# Editing a nanobody against an ester cyclase

Target, an ester cyclase from a Chloroflexota bacterium: MKKPIEDNLHLNVNVLDAYLYYALHSYPMASHEGDQHMRESTWETNKVLLLQLFEQAIHRGNLAIVDEIFSNDFLDHSTPGQPAGPQGVKDYFISIRTGFPDMRVAIDDIIAEGDRVVVRTTWHGTHQGTYEGVPPTGRQAARTLIQIFRIRDGRIVEEWNEGGGLLDSVQKDSR

Starting nanobody, numbered sequentially along the chain: DVQLQASGGGSVQAGGSLRLSCVASQNLDQFFSMGWYRQVPGSQRERVALIIEEATAYAGSVEGRFTISRDNAKNSIYLQMNNLKPEDSAVYYCRAGGDSAYWGQGTQVTVSS

Predicted complex (target, then binder):
Amino acid sequence: MKKPIEDNLHLNVNVLDAYLYYALHSYPMASHEGDQHMRESTWETNKVLLLQLFEQAIHRGNLAIVDEIFSNDFLDHSTPGQPAGPQGVKDYFISIRTGFPDMRVAIDDIIAEGDRVVVRTTWHGTHQGTYEGVPPTGRQAARTLIQIFRIRDGRIVEEWNEGGGLLDSVQKDSR
Amino acid sequence: DVQLQASGGGSVQAGGSLRLSCVASQNLDQFFSMGWYRQVPGSQRERVALIIEEATAYAGSVEGRFTISRDNAKNSIYLQMNNLKPEDSAVYYCRAGGDSAYWGQGTQVTVSS
């Protein structure tokens, strides 16, 4: 009856299937009261914030979105040494774009509940600049991340994340 | 080079309504976000409403009473404020986010008991 979660990613729902499931259960749920609509509206808004974060900050280099949607007290619990608040987030995105100017983030899964959004992403780009002290190798890099964001009053207040490093795929000569 | 002009403030009795306007000097399409902030003297500026594309977010203190909207044809962003309370009294600023952050000059809202 009990399955190890890490050993099997079959529990991940295809993004399209998850969207159809939530759309069907959310839309017909209009016969329920306004509280249900308010919660569904809030989680939909929280998803848009995260989708726009990757589009603006990574794909387009527009870092002003970070000042807009991150709390001044923001903490990334999984990145020791990153300064609190929006500046640490901007420095991180700058480092990514410096090392991998063609970086793209694919959203593999996005799930919102309550004040949290979980995003599963695939990052891929070409190592064309210095990143974490390593000069460009010209090789393709890829990684996956799972990020959990907590959002309060339309602002990201904290994050946890797990995943591989971008240089792991470059230095290991595979992926 | 982008200017935002906020207007529509004034004095109103508690329970009343006001509509703030913010006109941009350029098309709104260059901004990925727009919002309204307020500030009471001696306090930090507080965001009360945000719009990114069609998604909106509100501070808990104004949810259900305030509505942000935009009219791209008029290069304008609005804040409809209903059921106003004395604690809503503040200077209100509009903000637009693009390559940089742009701010309006502010408009005073005063709500009497």

Every structure and binding outcome here is a computer prediction, not a measurement.

## Candidate 1

Binder Leu50, in CDR2, lightly brushes target Leu49, Glu68 and Ile69. What happens on editing Leu50 to Arg?

Result: Predicted binding is weaker than for the starting design, which remains the current lead. The candidate has no reliable pose. Although arginine could in principle pair with target Glu68, its charge may be poorly accommodated beside the hydrophobic residues there.

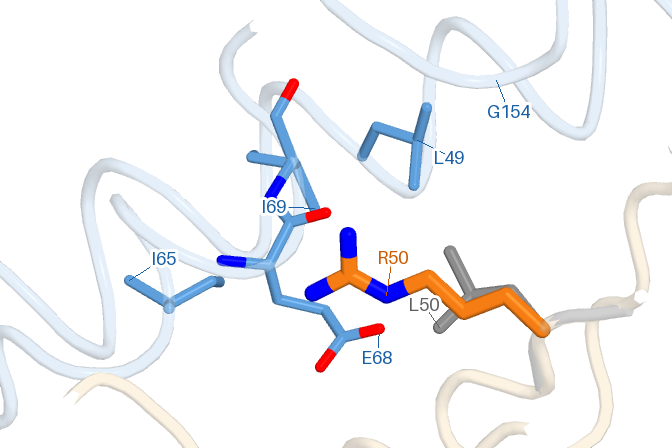
Leu50 to Arg near target Leu49, Glu68 and Ile69, with the old side chain gray, the new one orange and target residues blue. Dashes in these pictures mark polar contacts in a single prediction; the text counts only contacts that most of the models share.

## Candidate 2

Binder Asp99, in CDR3, makes no consistent contact with the target. How does Asp99 to Tyr fare?

Result: This is a predicted loss, and the nanobody can no longer be placed with confidence. The contacts do not explain why, though aspartate may help shape the loop.

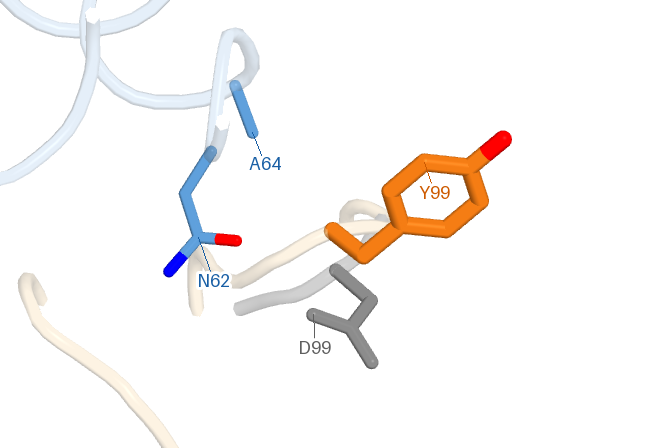
Asp99 to Tyr, overlaid on the earlier pose, with target Asn62 and Ala64.

## Candidate 3

Binder Leu50 only grazes target Leu49, Glu68 and Ile69. What follows from Leu50 to Met?

Result: The candidate is expected to be a weaker binder, and its placement is uncertain. Methionine is uncharged, so charge cannot explain both losses at this position. The site may prefer compact, branched leucine to a longer, more flexible chain.

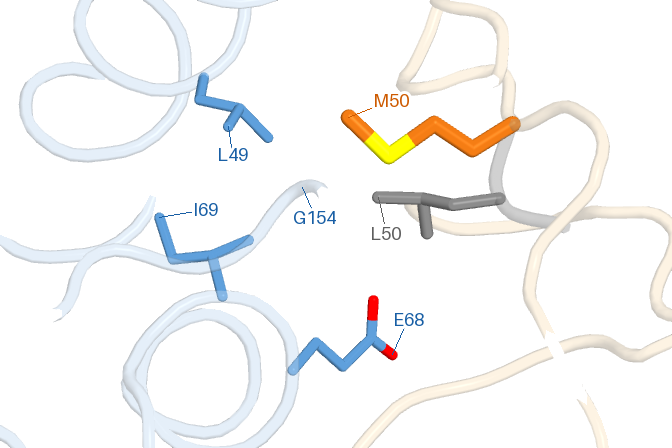
Leu50 to Met, with target Leu49, Glu68, Ile69 and Gly154.

## Candidate 4

Binder Gly97, in CDR3, has no lasting contact with the target. What does Gly97 to Ala do?

Result: It brings a large predicted gain, and this candidate becomes the current lead. The new methyl group rests against target Glu68. Contacts also appear elsewhere: binder Phe32 meets target Glu68, binder Ile52 meets target Leu49, and binder Glu53 meets target Gln52. Alanine probably fills a small gap and restrains the loop, helping the whole binding face settle.

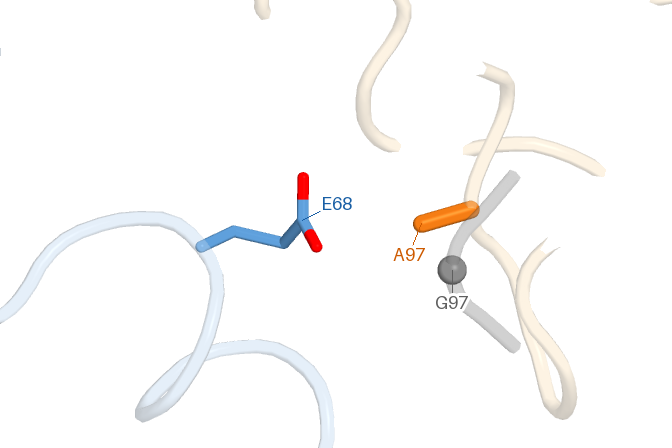
Gly97 to Ala, with target Glu68.

## Candidate 5

Binder Ala55, in CDR2, sits against Thr45 and Val48 on a target helix. How does Ala55 to Val compare?

Result: Predicted binding is much weaker, so alanine stays. Valine touches the same residues, leaving no clear explanation in the contacts. The fit may already be too close for a branched side chain.

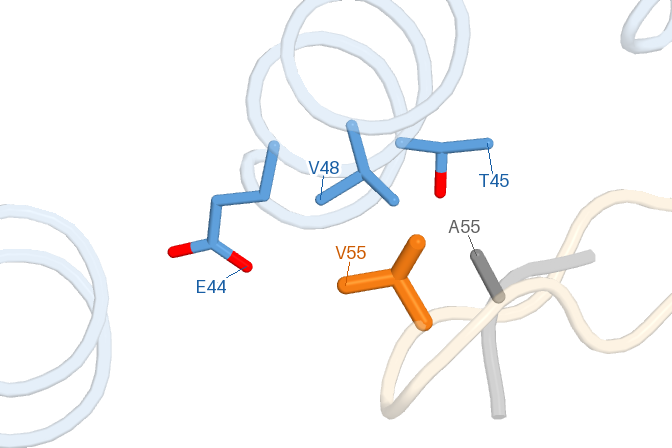
Ala55 to Val, with target Glu44, Thr45 and Val48.

## Candidate 6

Binder Glu53, in CDR2, lies against target Val48 and Gln52 and hydrogen-bonds to the latter. What is the effect of Glu53 to Ala?

Result: The candidate is expected to be a stronger binder and takes over as the current lead. Ala53 still touches target Gln52 but gives up the hydrogen bond and the Val48 contact. That bond may not have repaid the cost of immobilizing a charged side chain and partly stripping its water.

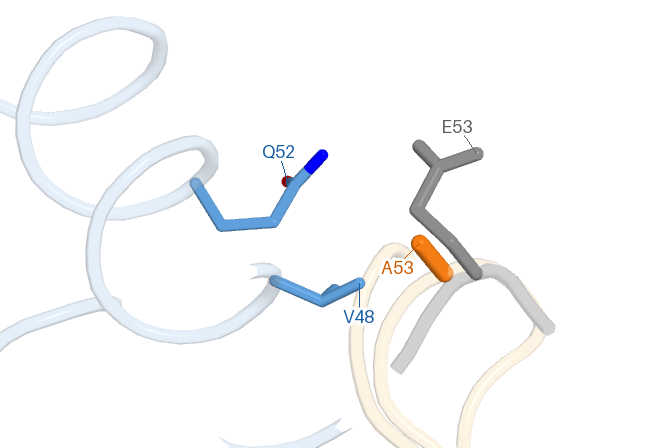
Glu53 to Ala, with target Val48 and Gln52.

## Candidate 7

Binder Gly98, in CDR3, hydrogen-bonds through its backbone to target Asn62. What happens with Gly98 to Glu?

Result: There is a large predicted loss, and glycine is kept. The backbone bond survives, so the cause seems to lie elsewhere. The loop may need a conformation that glycine adopts easily, or may tolerate another negative charge poorly.

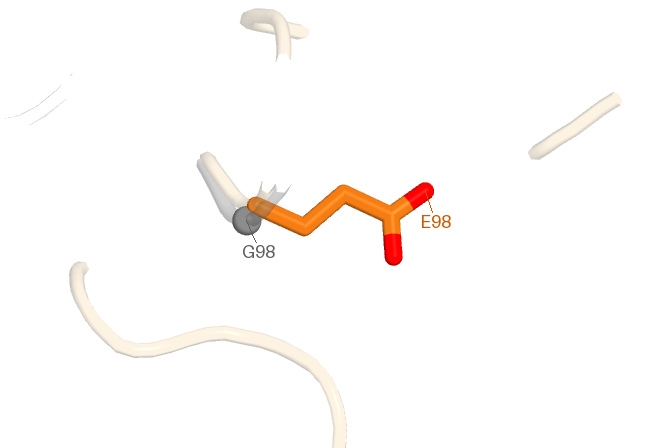
Gly98 to Glu, with the earlier binder overlaid on the new pose and no target residue near enough to draw.

## Candidate 8

Binder Gln30, in CDR1, has no regular partner on the target. How does Gln30 to Asp fare?

Result: Predicted binding is essentially unchanged, and the edit is not carried forward. Aspartate finds no partner either, which suggests that this position contributes little to the interface.

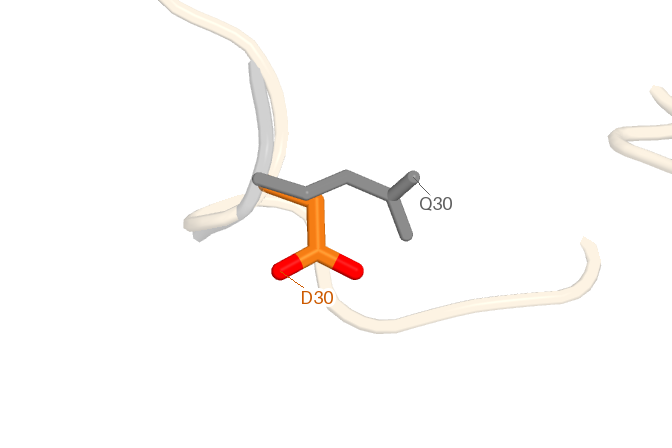
Gln30 to Asp, with the earlier binder overlaid on the new pose and no target residue in drawing range.

## Candidate 9

Binder Arg95, in CDR3, presses against target Glu68 and forms a salt bridge with it. What does Arg95 to Ile do?

Result: The candidate is expected to be a much weaker binder and is set aside. No dependable pose emerges. Isoleucine cannot form a salt bridge, which probably leaves the target's carboxylate without a counter-charge where the proteins meet.

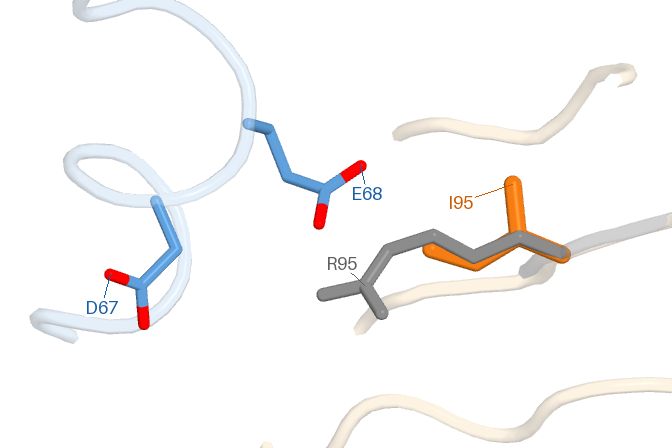
Arg95 to Ile, overlaid on the earlier pose, with target Asp67 and Glu68.

## Candidate 10

Binder Ala57, in CDR2, makes glancing contact with target Thr45, Asp153 and Gly154. What follows from Ala57 to Ile?

Result: Predicted binding is stronger, making this the current lead. Ile57 nestles against target Thr45, Leu49 and Gly154. Backbone hydrogen bonds from binder Thr56 to target Thr45 and from binder Gly98 to target Asn62 disappear, but the added hydrophobic packing apparently outweighs them.

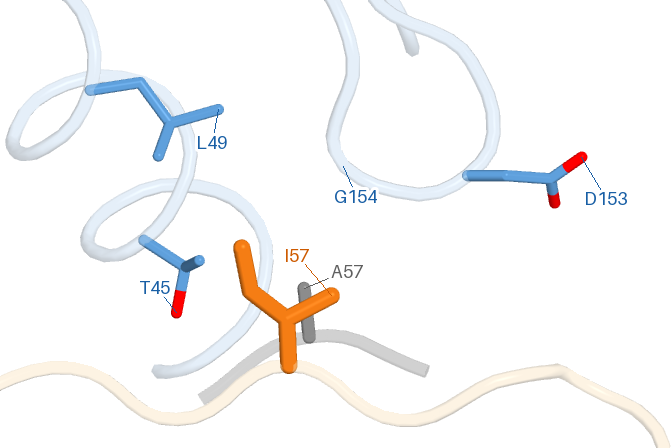
Ala57 to Ile, with target Thr45, Leu49, Asp153 and Gly154.

## Candidate 11

Binder Phe32, in CDR1, lays its ring against target Gln56, Ala64, Ile65 and Glu68. How does Phe32 to Tyr compare?

Result: This is a predicted loss, so phenylalanine stays. Tyr32 still touches target Gln56 and Ile65 and hydrogen-bonds to the Ile65 backbone, but loses Ala64 and Glu68. Binder Ser33 and Ala97 also stop packing against target Glu68, while binder Leu50 moves into contact with it and binder Gly98 regains its bond to target Asn62. Making room for the hydroxyl probably shifts the interface into a poorer fit.

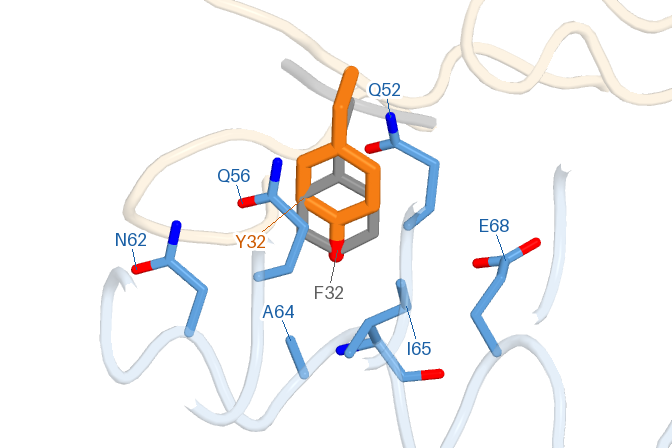
Phe32 to Tyr, with target residues including Gln56, Ala64, Ile65 and Glu68.

## Candidate 12

Binder Ile57 rests on target Thr45, Leu49 and Gly154. What is the effect of Ile57 to His?

Result: Predicted binding is weaker, and the current lead stands. Histidine reaches the same residues, and the backbone bond from binder Gly98 to target Asn62 returns. A flat, polar ring probably suits the surface around target Leu49 less well than an aliphatic side chain does.

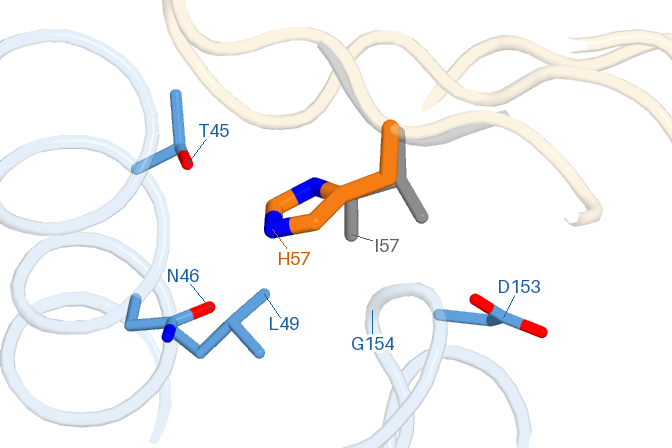
Ile57 to His, with target residues including Thr45, Leu49 and Gly154.

## Candidate 13

Binder Ser100, in CDR3, just skims target Ala64. What happens with Ser100 to Lys?

Result: There is no appreciable predicted change, so serine is retained. Lysine also only skims target Ala64, and binder Ser33 loses its packing against target Glu68. The new charge forms no salt bridge, which may be why it adds nothing.

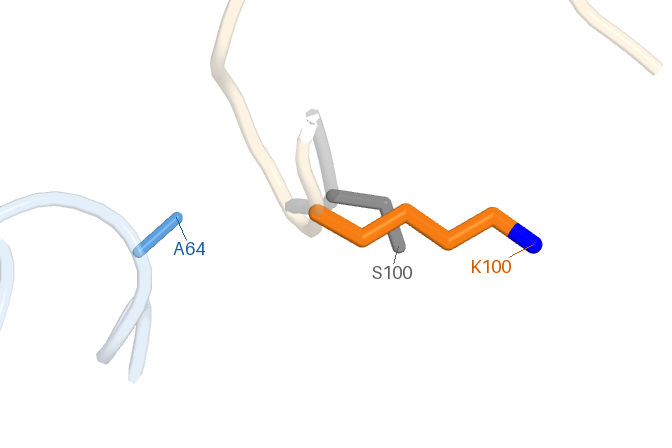
Ser100 to Lys, with target Ala64.

## Candidate 14

Binder Phe32 contacts target Gln56, Ala64, Ile65 and Glu68 in the current lead. What does Phe32 to Glu do?

Result: It causes a large predicted loss, with no convincing placement on the target. The edit likely removes hydrophobic packing while putting a negative charge near target Glu68. Together with the tyrosine result, this points to a site that prefers a nonpolar ring.

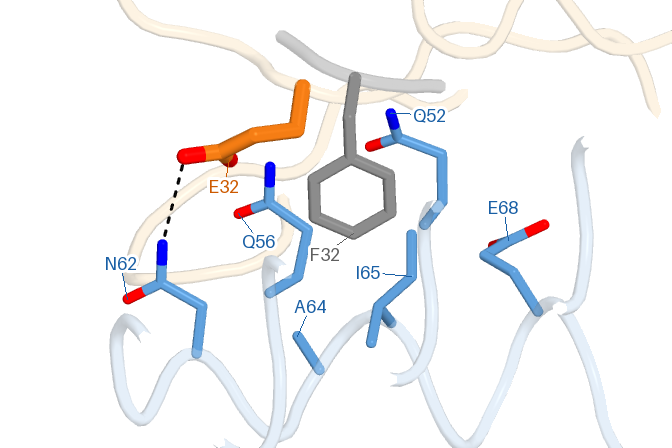
Phe32 to Glu, with target residues including Gln56, Ala64, Ile65 and Glu68.

## Candidate 15

Binder Glu54, in CDR2, leans on target Val48. How does Glu54 to Tyr fare?

Result: Predicted binding stays about level, and the edit is not adopted. Tyrosine makes no persistent target contact, and binder Ile57 loses its contact with target Leu49. The contacts do not explain why this costs so little, though the position may be peripheral.

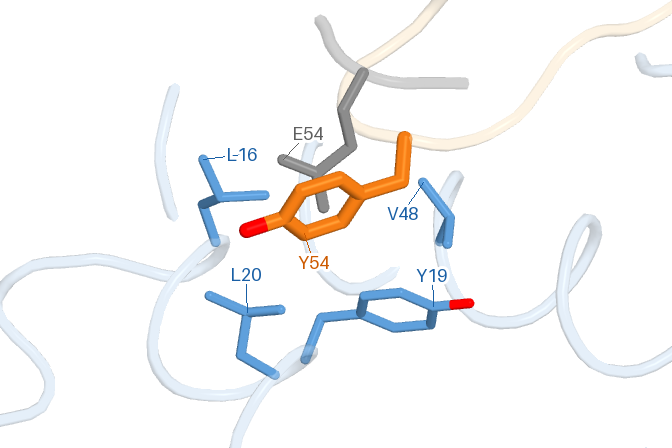
Glu54 to Tyr, with target Leu16, Tyr19, Leu20 and Val48.

## Candidate 16

Binder Ala97 holds its methyl group against target Glu68. What follows from Ala97 to Leu?

Result: The candidate is expected to be a far weaker binder, so alanine stays. Leu97 reaches target Ala64 and Glu68, and Glu68 gains a hydrogen bond from binder Tyr37 and packing from binder Leu50. However, binder Phe32 comes away from target Ala64 and Glu68, and binder Arg95 no longer packs against Glu68. Leucine seems to crowd its neighbors out of a space that glycine underfills and alanine fits.

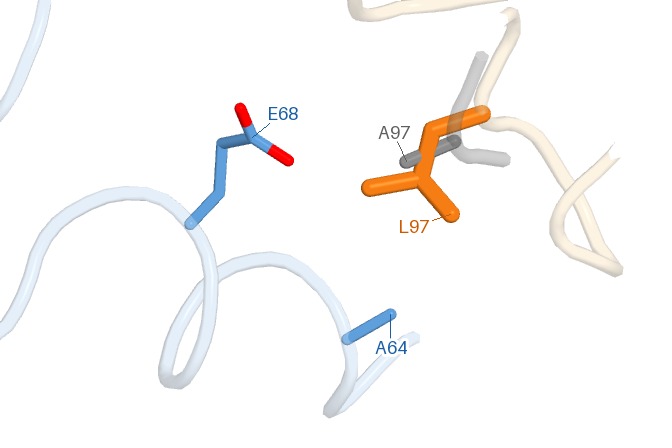
Ala97 to Leu, with target Ala64 and Glu68.

## Candidate 17

Binder Arg95 meets target Glu68 through both packing and a salt bridge. What is the effect of Arg95 to Thr?

Result: Predicted binding is much weaker, and the pose is unresolved. Threonine is polar but, like isoleucine, short and uncharged. Both results suggest that this position needs arginine's reach and positive charge.

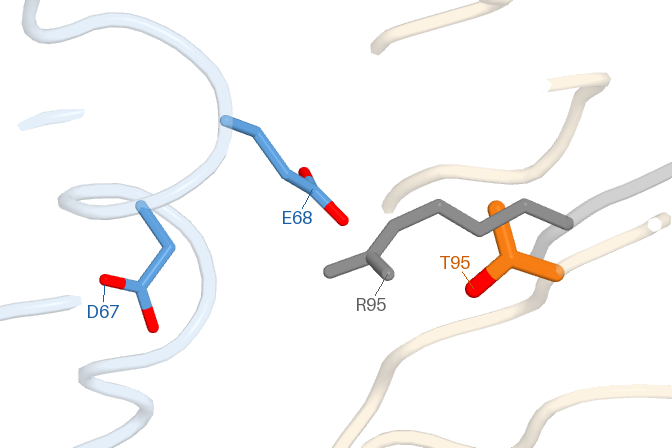
Arg95 to Thr, with target Asp67 and Glu68.

## The final design and what the target wants

The best design is candidate 10, which carries Gly97 to Ala, Glu53 to Ala and Ala57 to Ile. It is expected to be a much stronger binder than the starting nanobody, and its interface is predicted with confidence.

Final sequence: DVQLQASGGGSVQAGGSLRLSCVASQNLDQFFSMGWYRQVPGSQRERVALIIAEATIYAGSVEGRFTISRDNAKNSIYLQMNNLKPEDSAVYYCRAAGDSAYWGQGTQVTVSS

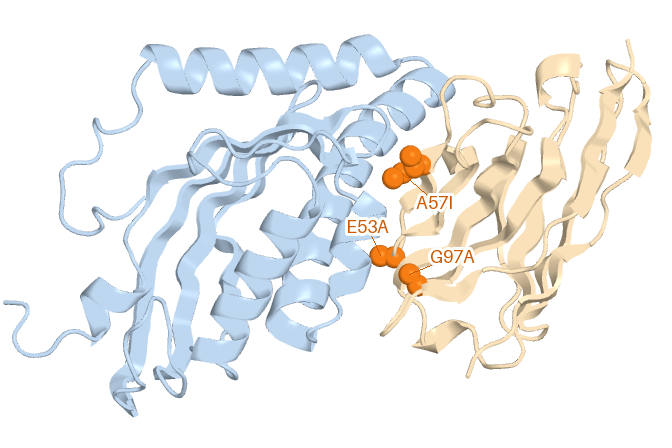
The final complex, with the target pale blue, the binder pale orange and the side chains that differ from the start as orange spheres.

The predictions favor a binder organized around target Glu68. Binder Arg95 supplies a long, positive side chain for the salt bridge, Ser33 a hydrogen bond, and Ala97 a closely fitting methyl group. Binder Phe32 adds a nonpolar ring that also covers target Gln56, Ala64 and Ile65. Binder Arg47, in the framework, hydrogen-bonds to the backbone of target Glu68, Asp153 and Gly154, despite lying near the like charge of target Arg155. Binder Ser33 and Arg47 are never edited, so their importance is inferred from contacts alone.

Along the target helix from Thr45 to Gln52, the predictions favor nonpolar CDR2 side chains sized to the available space. That means alanine at binder positions 53 and 55 and the larger isoleucine at 57, with binder Ile52 resting on target Leu49 and Gln52. The edits tried at binder positions 30, 54 and 100 make little predicted difference.

On the binder, the predictions argue against short, uncharged replacements for Arg95, more polar residues at 32 or 57, and overfilling positions 55 or 97. They also favor keeping Leu50, Gly98 and Asp99, even though these touch the target little or not at all. An added hydrogen bond does not guarantee a predicted gain here, and close packing of the right size often appears to matter more.